Q: The target is subunit C of formylmethanofuran dehydrogenase from Gammaproteobacteria, possibly just one domain of it.

Target sequence: MSALTFSAKHETAQRVDMSPLVCQLLKELSLADIAAIELQNGKRKIRVDELFDISGEDSQDIIINNSYAKLDFIGKELASGRMTVQGEAGAYFGMG

Starting minibinder sequence: MSVYELEVEIEDKDFKRDISSLYNALQKKRGYKNTGLEMKANGAILVLDDKVVIAKKKKKGKIATIILRTKDKELFKDVIEFFRGKKIKVKIN

Predicted structure:
């Protein structure tokens, strides 16, 4: 099975909360369900398929391509599987 | 060739945060162009152009020992500086 891959199509002006895109939360979801997930982007929501091209199928092997520094909370509460970031990542795991 | 190794002790819950912070600090320090971070619950691999840092986590309750290895001497120094800058004791093996 190929890695479930989220390739950013463009950078956003506001920060994006990536925490819904973690292996255990995407388990058993269809690609259509995943595409429809809404991520917090500043004070608004943005659909996953608006921000990313989605390919692959294995939710236990997630890749974030073209990652940039406003993608926060990548891998938050990752409990199993693996997540790979290609590029920059936000520095925040719930930073205060 | 040599493999440089260090150990740090941190709270287990901080593993992903501290590894992510290390990754961000390393990629900005020396102008690497192709970088990646692979993260698992118990380990990570940081790729910085042709250089690699491998991290393994050994959990012991709320504290974890993180073992970091690389073949690159200058990258190893950068990793040491990162943890010492956070006032985390580094054990060099």
């Amino acid at each position: 099975m190929s890695a479930l891959t989220f390739s950013a199509k463009h950078e956003t002006a506001q920060r994006v909360d990536m925490s819904p895109l973690v292996c255990q939360l995407l388990k058993e979801l269809s690609l259509a369900d995943i595409a429809a997930i809404e991520l917090q982007n500043g004070k608004r929501k943005i659909r996953v398929d608006e921000l990313f091209d989605i390919s692959g199928e294995d939710s236990q092997d997630i890749i974030i391509n073209n990652s940039y520094a406003k993608l926060d909370f990548i891998g938050k509460e990752l409990a199993s599987g693996r997540m790979t970031v290609q590029g920059e990542a936000g520095a925040y795991f719930g930073m205060g | 060739m040599s493999v440089y190794e260090l150990e740090v002790e941190i709270e287990d819950k901080d593993f992903k945060r501290d590894i992510s912070s290390l990754y961000n600090a390393l990629q900005k320090k020396r102008g690497y162009k192709n970088t990646g971070l692979e993260m698992k619950a118990n380990g990570a691999i940081l790729v910085l152009d042709d250089k690699v840092v491998i991290a393994k986590k050994k959990k012991k309750g709320k504290i974890a020992t993180i073992i970091l290895r690389t073949k690159d001497k200058e990258l190893f120094k950068d990793v040491i500086e990162f943890f010492r800058g956070k006032k985390i004791k580094v054990k060099i093996n």

A: All structures and binding effects here are computational predictions, with no experimental measurements behind them.

Q: The first trial is R17Y. Arg17, in the binder's first helix, only grazes the target's Phe93 and Met95. What does tyrosine do there?

A: Predicted binding is essentially unchanged. The new ring rests against the target's Tyr92, while the binder's Lys16 loses contact with the target's Glu77, so the gain and loss may offset each other. The starting sequence remains the working design.

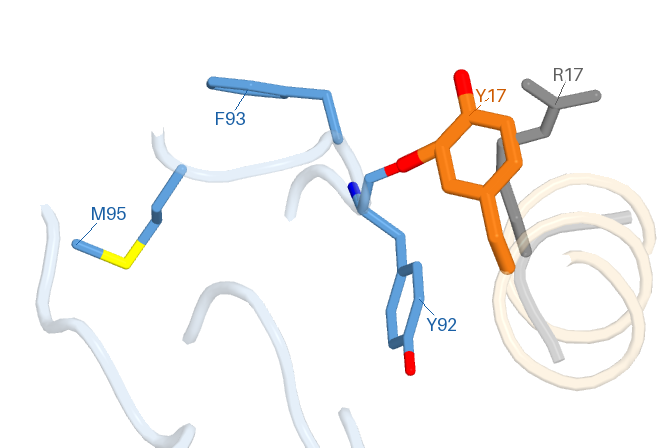
R17Y beside the target's Tyr92, Phe93 and Met95, with the old side chain in gray, the new one in orange and target residues in blue. The close-ups each come from a single predicted structure, whose polar contacts are dashed; only those that persist from model to model count as bonds in the text.

Q: Leu37, on the binder's second strand, makes a backbone-to-backbone hydrogen bond with the target's Val85. What happens with L37S?

A: The swap is predicted to destabilize the complex severely, and no reliable bound arrangement emerges. Serine has the same backbone groups, so the side chain probably matters: a small polar residue may support the paired strands poorly. Leucine stays.

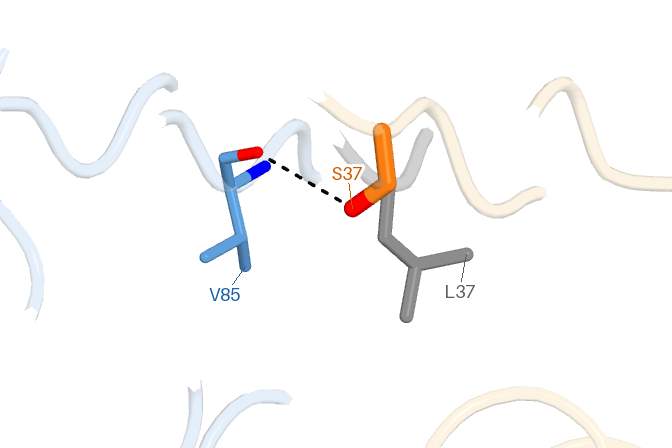
L37S with the target's Val85.

Q: And L37A, at that same position paired with Val85?

A: Computed binding goes down, though less steeply than with serine, and the binder's placement is again uncertain. Alanine is nonpolar but short, which suggests that leucine's bulk counts as well as its hydrophobicity. The swap is dropped.

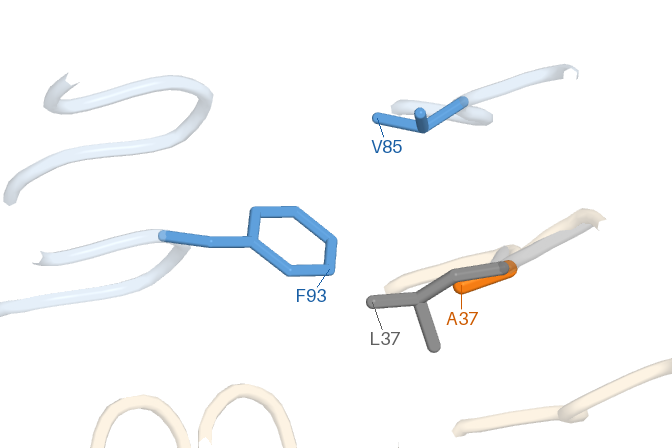
L37A near the target's Val85 and Phe93.

Q: Ala41, in the binder loop after that strand, lightly brushes the target's Leu78 and Ala79. How does A41M fare?

A: It makes no real difference to predicted binding. Methionine lies against the target's Ala79, so there appears to be room for a longer side chain but little reward for it. The working design keeps alanine.

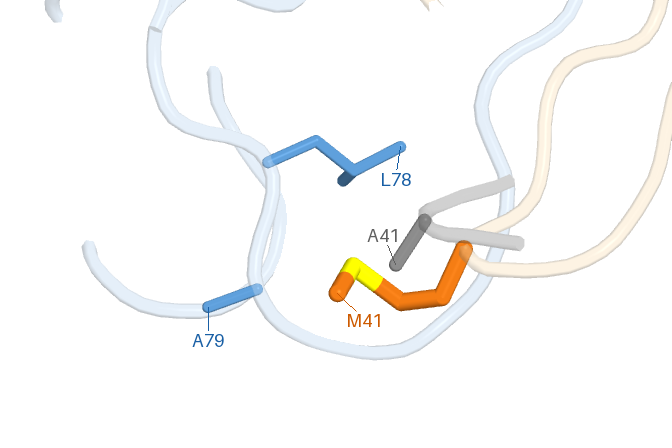
A41M alongside the target's Leu78 and Ala79.

Q: Next is S20R. The binder's Ser20 sits in the first helix, against the target's Phe93.

A: This variant is predicted to bind far more weakly, with no trustworthy docked structure. A long, charged arginine may simply not fit where a small serine meets an aromatic surface. Serine is retained.

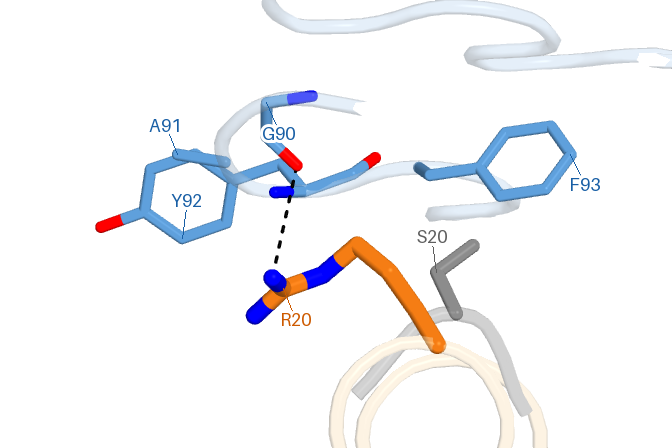
S20R facing the target's Gly90, Ala91, Tyr92 and Phe93.

Q: Met39, on the binder's second strand, touches the target's Leu78 and hydrogen-bonds to Met83, backbone to backbone. What about M39Q?

A: Predicted binding is much weaker, and the model cannot place the binder with confidence. Glutamine is close to methionine in size, so its polar amide is the likely problem in these hydrophobic surroundings. It is not carried forward.

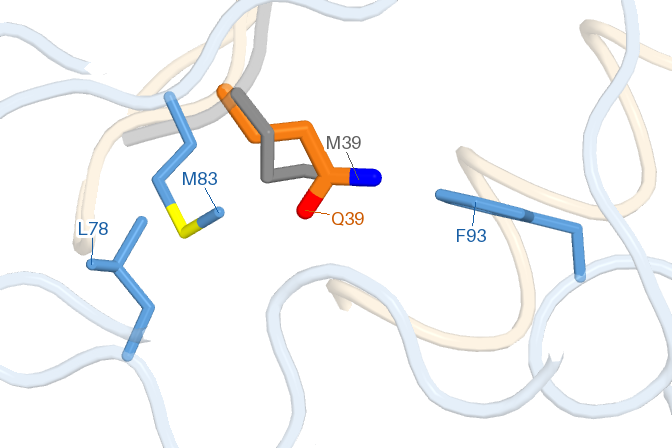
M39Q among the target's Leu78, Met83 and Phe93.

Q: The neighboring binder residue, Glu38, lies against the target's Arg82. What follows from E38K?

A: Computed binding falls sharply, leaving no dependable picture of the complex. The swap turns a negative charge positive beside Arg82, which already has the binder's Lys40 close by, so repulsion is a plausible cause. Glutamate stays.

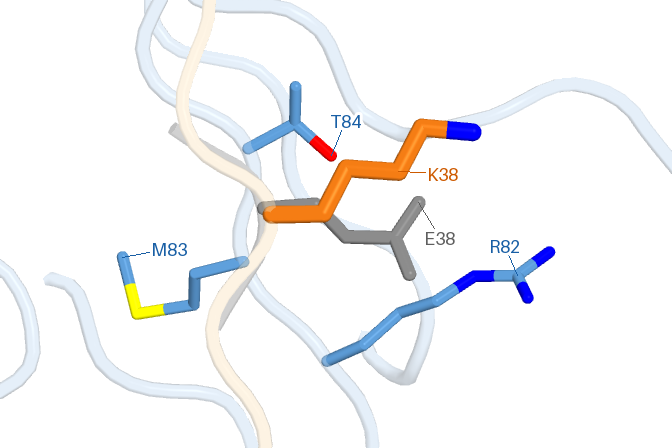
E38K next to the target's Arg82, Met83 and Thr84.

Q: Ala25, in the binder's first helix, has no consistent contact with the target. What does A25I do?

A: Predicted binding holds about level. Isoleucine makes no lasting contact either, so the added bulk presumably falls outside the interface. The working design is still the starting sequence.

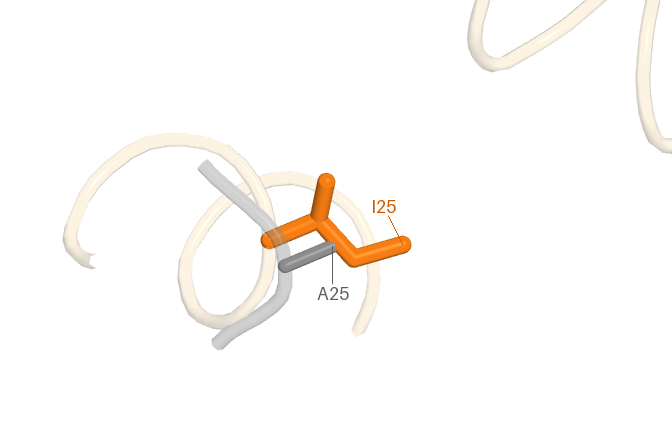
A25I, with no target residue near enough to be drawn.

Q: Now M39L, replacing the methionine that touches the target's Leu78 and pairs with the backbone of Met83?

A: It is predicted to stabilize the complex substantially. Leu39 keeps the backbone bond to Met83, though not the contact with Leu78. In the binder's helix, Lys16, Arg17 and Ser20 all gain contact with the target's Tyr92, while Lys16 leaves Glu77 and Ser20 leaves Phe93. A branched hydrophobic side chain may let the helix settle against Tyr92 in this sequence, although the contacts at position 39 do not themselves explain the gain. M39L enters the working design.

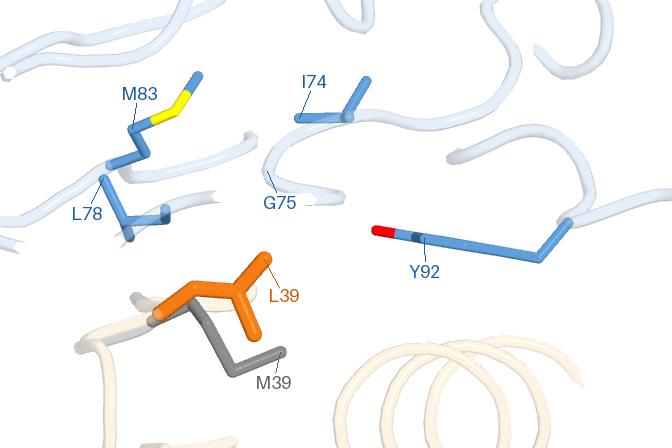
M39L amid the target's Ile74, Gly75, Leu78, Met83 and Tyr92.

Q: The binder's Lys16 now touches the target's Gly75, Leu78 and Tyr92, and hydrogen-bonds to the backbone of Leu78. What is the effect of K16I?

A: The binder is predicted to bind more tightly. Ile16 gives up the Leu78 interactions but still rests on Gly75 and Tyr92. The binder's Arg17 gains contact with the target's Met95, including a hydrogen bond to its backbone, although Lys40 comes close to the like-charged Arg82. A compact nonpolar side chain probably suits the glycine and aromatic ring better than lysine does. The working design becomes K16I/M39L.

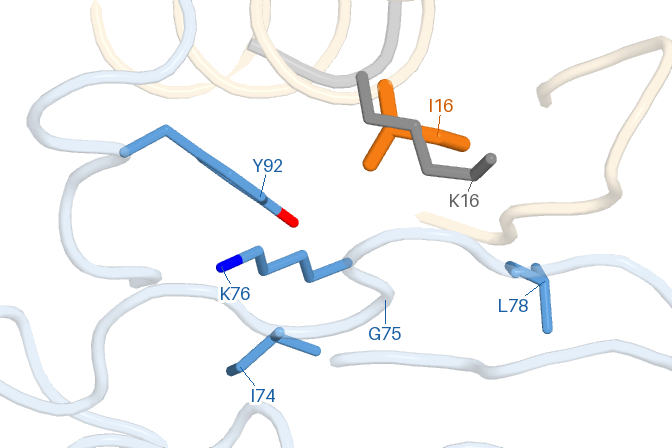
K16I with the target's Ile74, Gly75, Lys76, Leu78 and Tyr92.

Q: The binder's Leu39 is held to the target's Met83 through its backbone. How does L39G turn out?

A: It is predicted to impair binding heavily, and no convincing bound structure forms. Glycine removes the hydrophobic side chain and makes the strand more flexible, either of which could undermine the pairing. Leucine is kept.

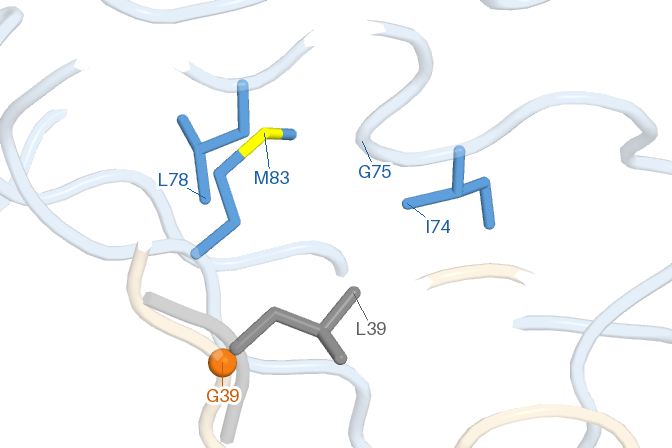
L39G near the target's Ile74, Gly75, Leu78 and Met83.

Q: The binder's Lys40 leans on the target's Arg82, putting two positive charges close together. What comes of K40V?

A: Computed binding barely moves. Valine still touches Arg82 and removes the like-charge pairing, but the salt bridge that the binder's Glu38 makes to Arg82 in the working design disappears, perhaps canceling the benefit. The binder's Leu37 also gains side-chain contact with the target's Val85, and its Gln27 shifts a hydrogen bond from the backbone of Gly87 to that of Ala89. Lysine remains.

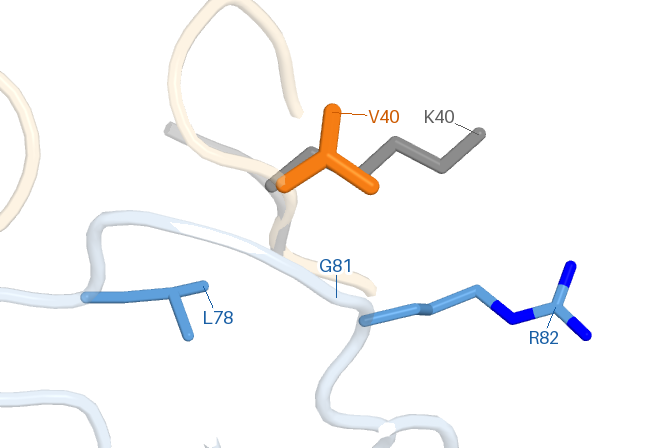
K40V beside the target's Leu78, Gly81 and Arg82.

Q: Ile16 in the binder's helix rests on the target's Gly75 and Tyr92. What about I16Q?

A: Predicted binding is weaker. Glutamine touches Gly75 and Leu78 but no longer Tyr92, and the binder's Arg17 loses its hydrogen bond to the target's Met95. With both lysine and glutamine trailing isoleucine, this position seems to prefer a nonpolar side chain, and Ile16 stays.

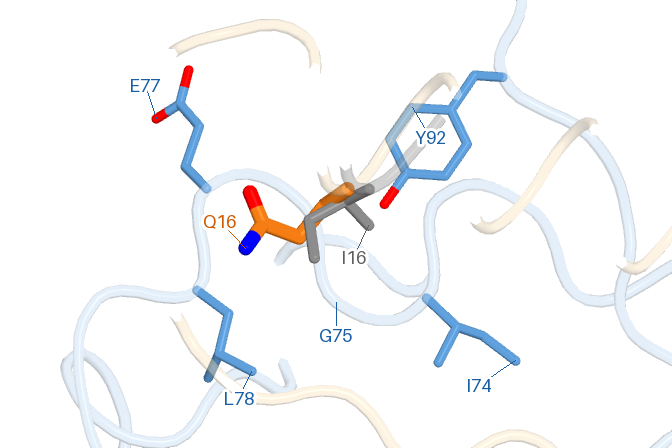
I16Q among the target's Ile74, Gly75, Glu77, Leu78 and Tyr92.

Q: In the working design, the binder's Ala41 sits against the target's Ala79. What does A41V change?

A: The complex is predicted to be about as stable as before. Valine reaches the target's Leu78, Ala79 and Ser80, but the binder's Arg17 loses its hold on Met95, and its Asn24 loses a hydrogen bond to the backbone of Gly90. Extra contact in the loop may be offset along the helix. The swap is not adopted.

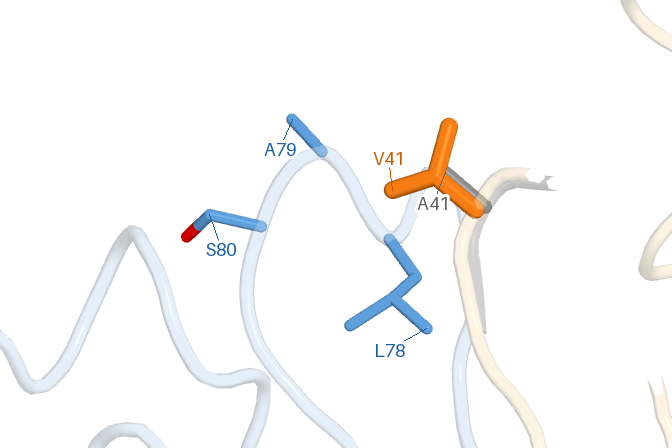
A41V against the target's Leu78, Ala79 and Ser80.

Q: L39M puts methionine back where the binder's Leu39 pairs with the target's Met83, this time with Ile16 present. What is the result?

A: There is little change in computed binding. Methionine keeps the backbone bond and touches the target's Ile74, while the binder's Arg17 loses its hydrogen bond to Met95. Leucine's large earlier advantage therefore seems to depend on context, perhaps because Ile16 now helps seat the helix. The working design keeps Leu39.

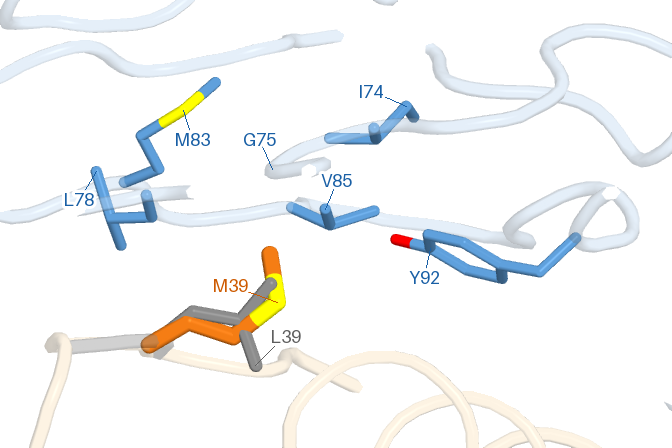
L39M surrounded by the target's Ile74, Gly75, Leu78, Met83, Val85 and Tyr92.

Q: Lys13, early in the binder's first helix, has no persistent target contact. And K13M?

A: Predicted binding stays much the same, and methionine finds no steady partner either. The hydrogen bond from the binder's Arg17 to the target's Met95 drops out here too, suggesting that it is easily lost and not decisive alone. Lys13 is left in place.

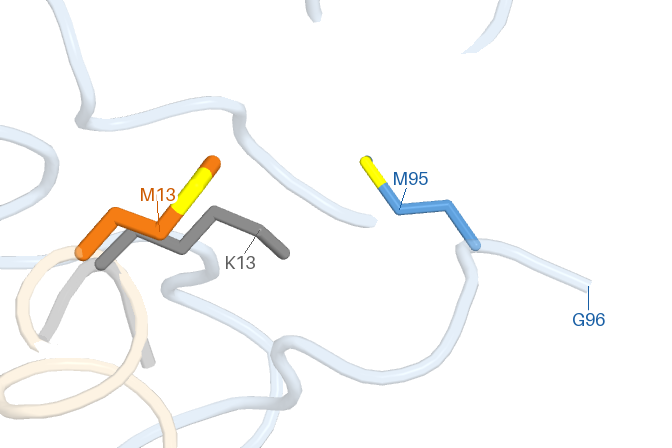
K13M near the target's Met95 and Gly96.

Q: What happens with L39A, at the binder leucine whose backbone bonds to the target's Met83?

A: The variant is predicted to bind much more weakly. The backbone bond survives, but the binder's Arg17 loses its interactions with the target's Met95, and Glu38 loses its salt bridge to Arg82. Strand pairing alone appears insufficient, and a sizable hydrophobic side chain is probably needed to support the surrounding interface. Alanine is not kept.

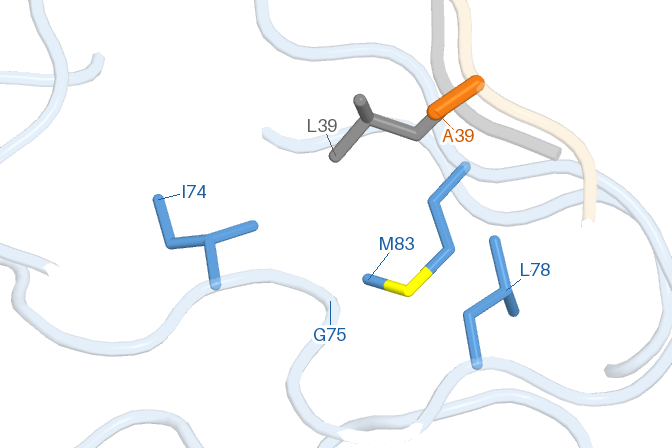
L39A with the target's Ile74, Gly75, Leu78 and Met83.

Q: Which design comes out best overall?

A: The one carrying K16I/M39L. Its predicted binding is much stronger than that of the starting design, and its interface is modelled with confidence.

Final sequence: MSVYELEVEIEDKDFIRDISSLYNALQKKRGYKNTGLELKANGAILVLDDKVVIAKKKKKGKIATIILRTKDKELFKDVIEFFRGKKIKVKIN

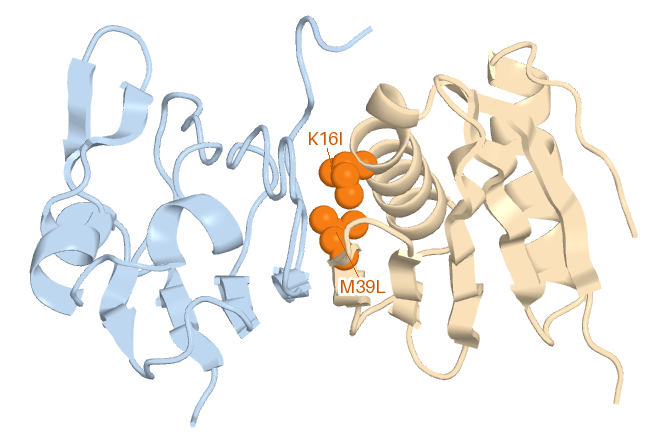
The whole final complex, with the target in pale blue, the binder in pale orange and the side chains that differ from the start as orange spheres.

Q: What does this target want from a binder?

A: The predictions favor a strand paired with the target's own, with a helix packed alongside. On the strand, the binder's Thr35, Leu37 and Leu39 make backbone hydrogen bonds to the target's Gly87, Val85 and Met83. Positions 37 and 39 appear to need bulky hydrophobic side chains: leucine at 37, and leucine at 39, where methionine does about as well once Ile16 is present. Between them, Glu38 offers a negative charge to the target's Arg82.

On the helix, the predictions favor nonpolar isoleucine at 16 and small serine at 20, both against the target's Tyr92. The binder's Arg17, Tyr23, Asn24 and Gln27 add hydrogen bonds to the target's backbone at Met95, Gly96, Gly87 and Gly90, though tyrosine was tolerated at 17 in the starting design and the other three were not varied. The swaps tried at 13, 25, 40 and 41 change predicted binding little. The choices to avoid are small or polar residues at 37 and 39, lysine at 38, arginine at 20, and lysine or glutamine at 16.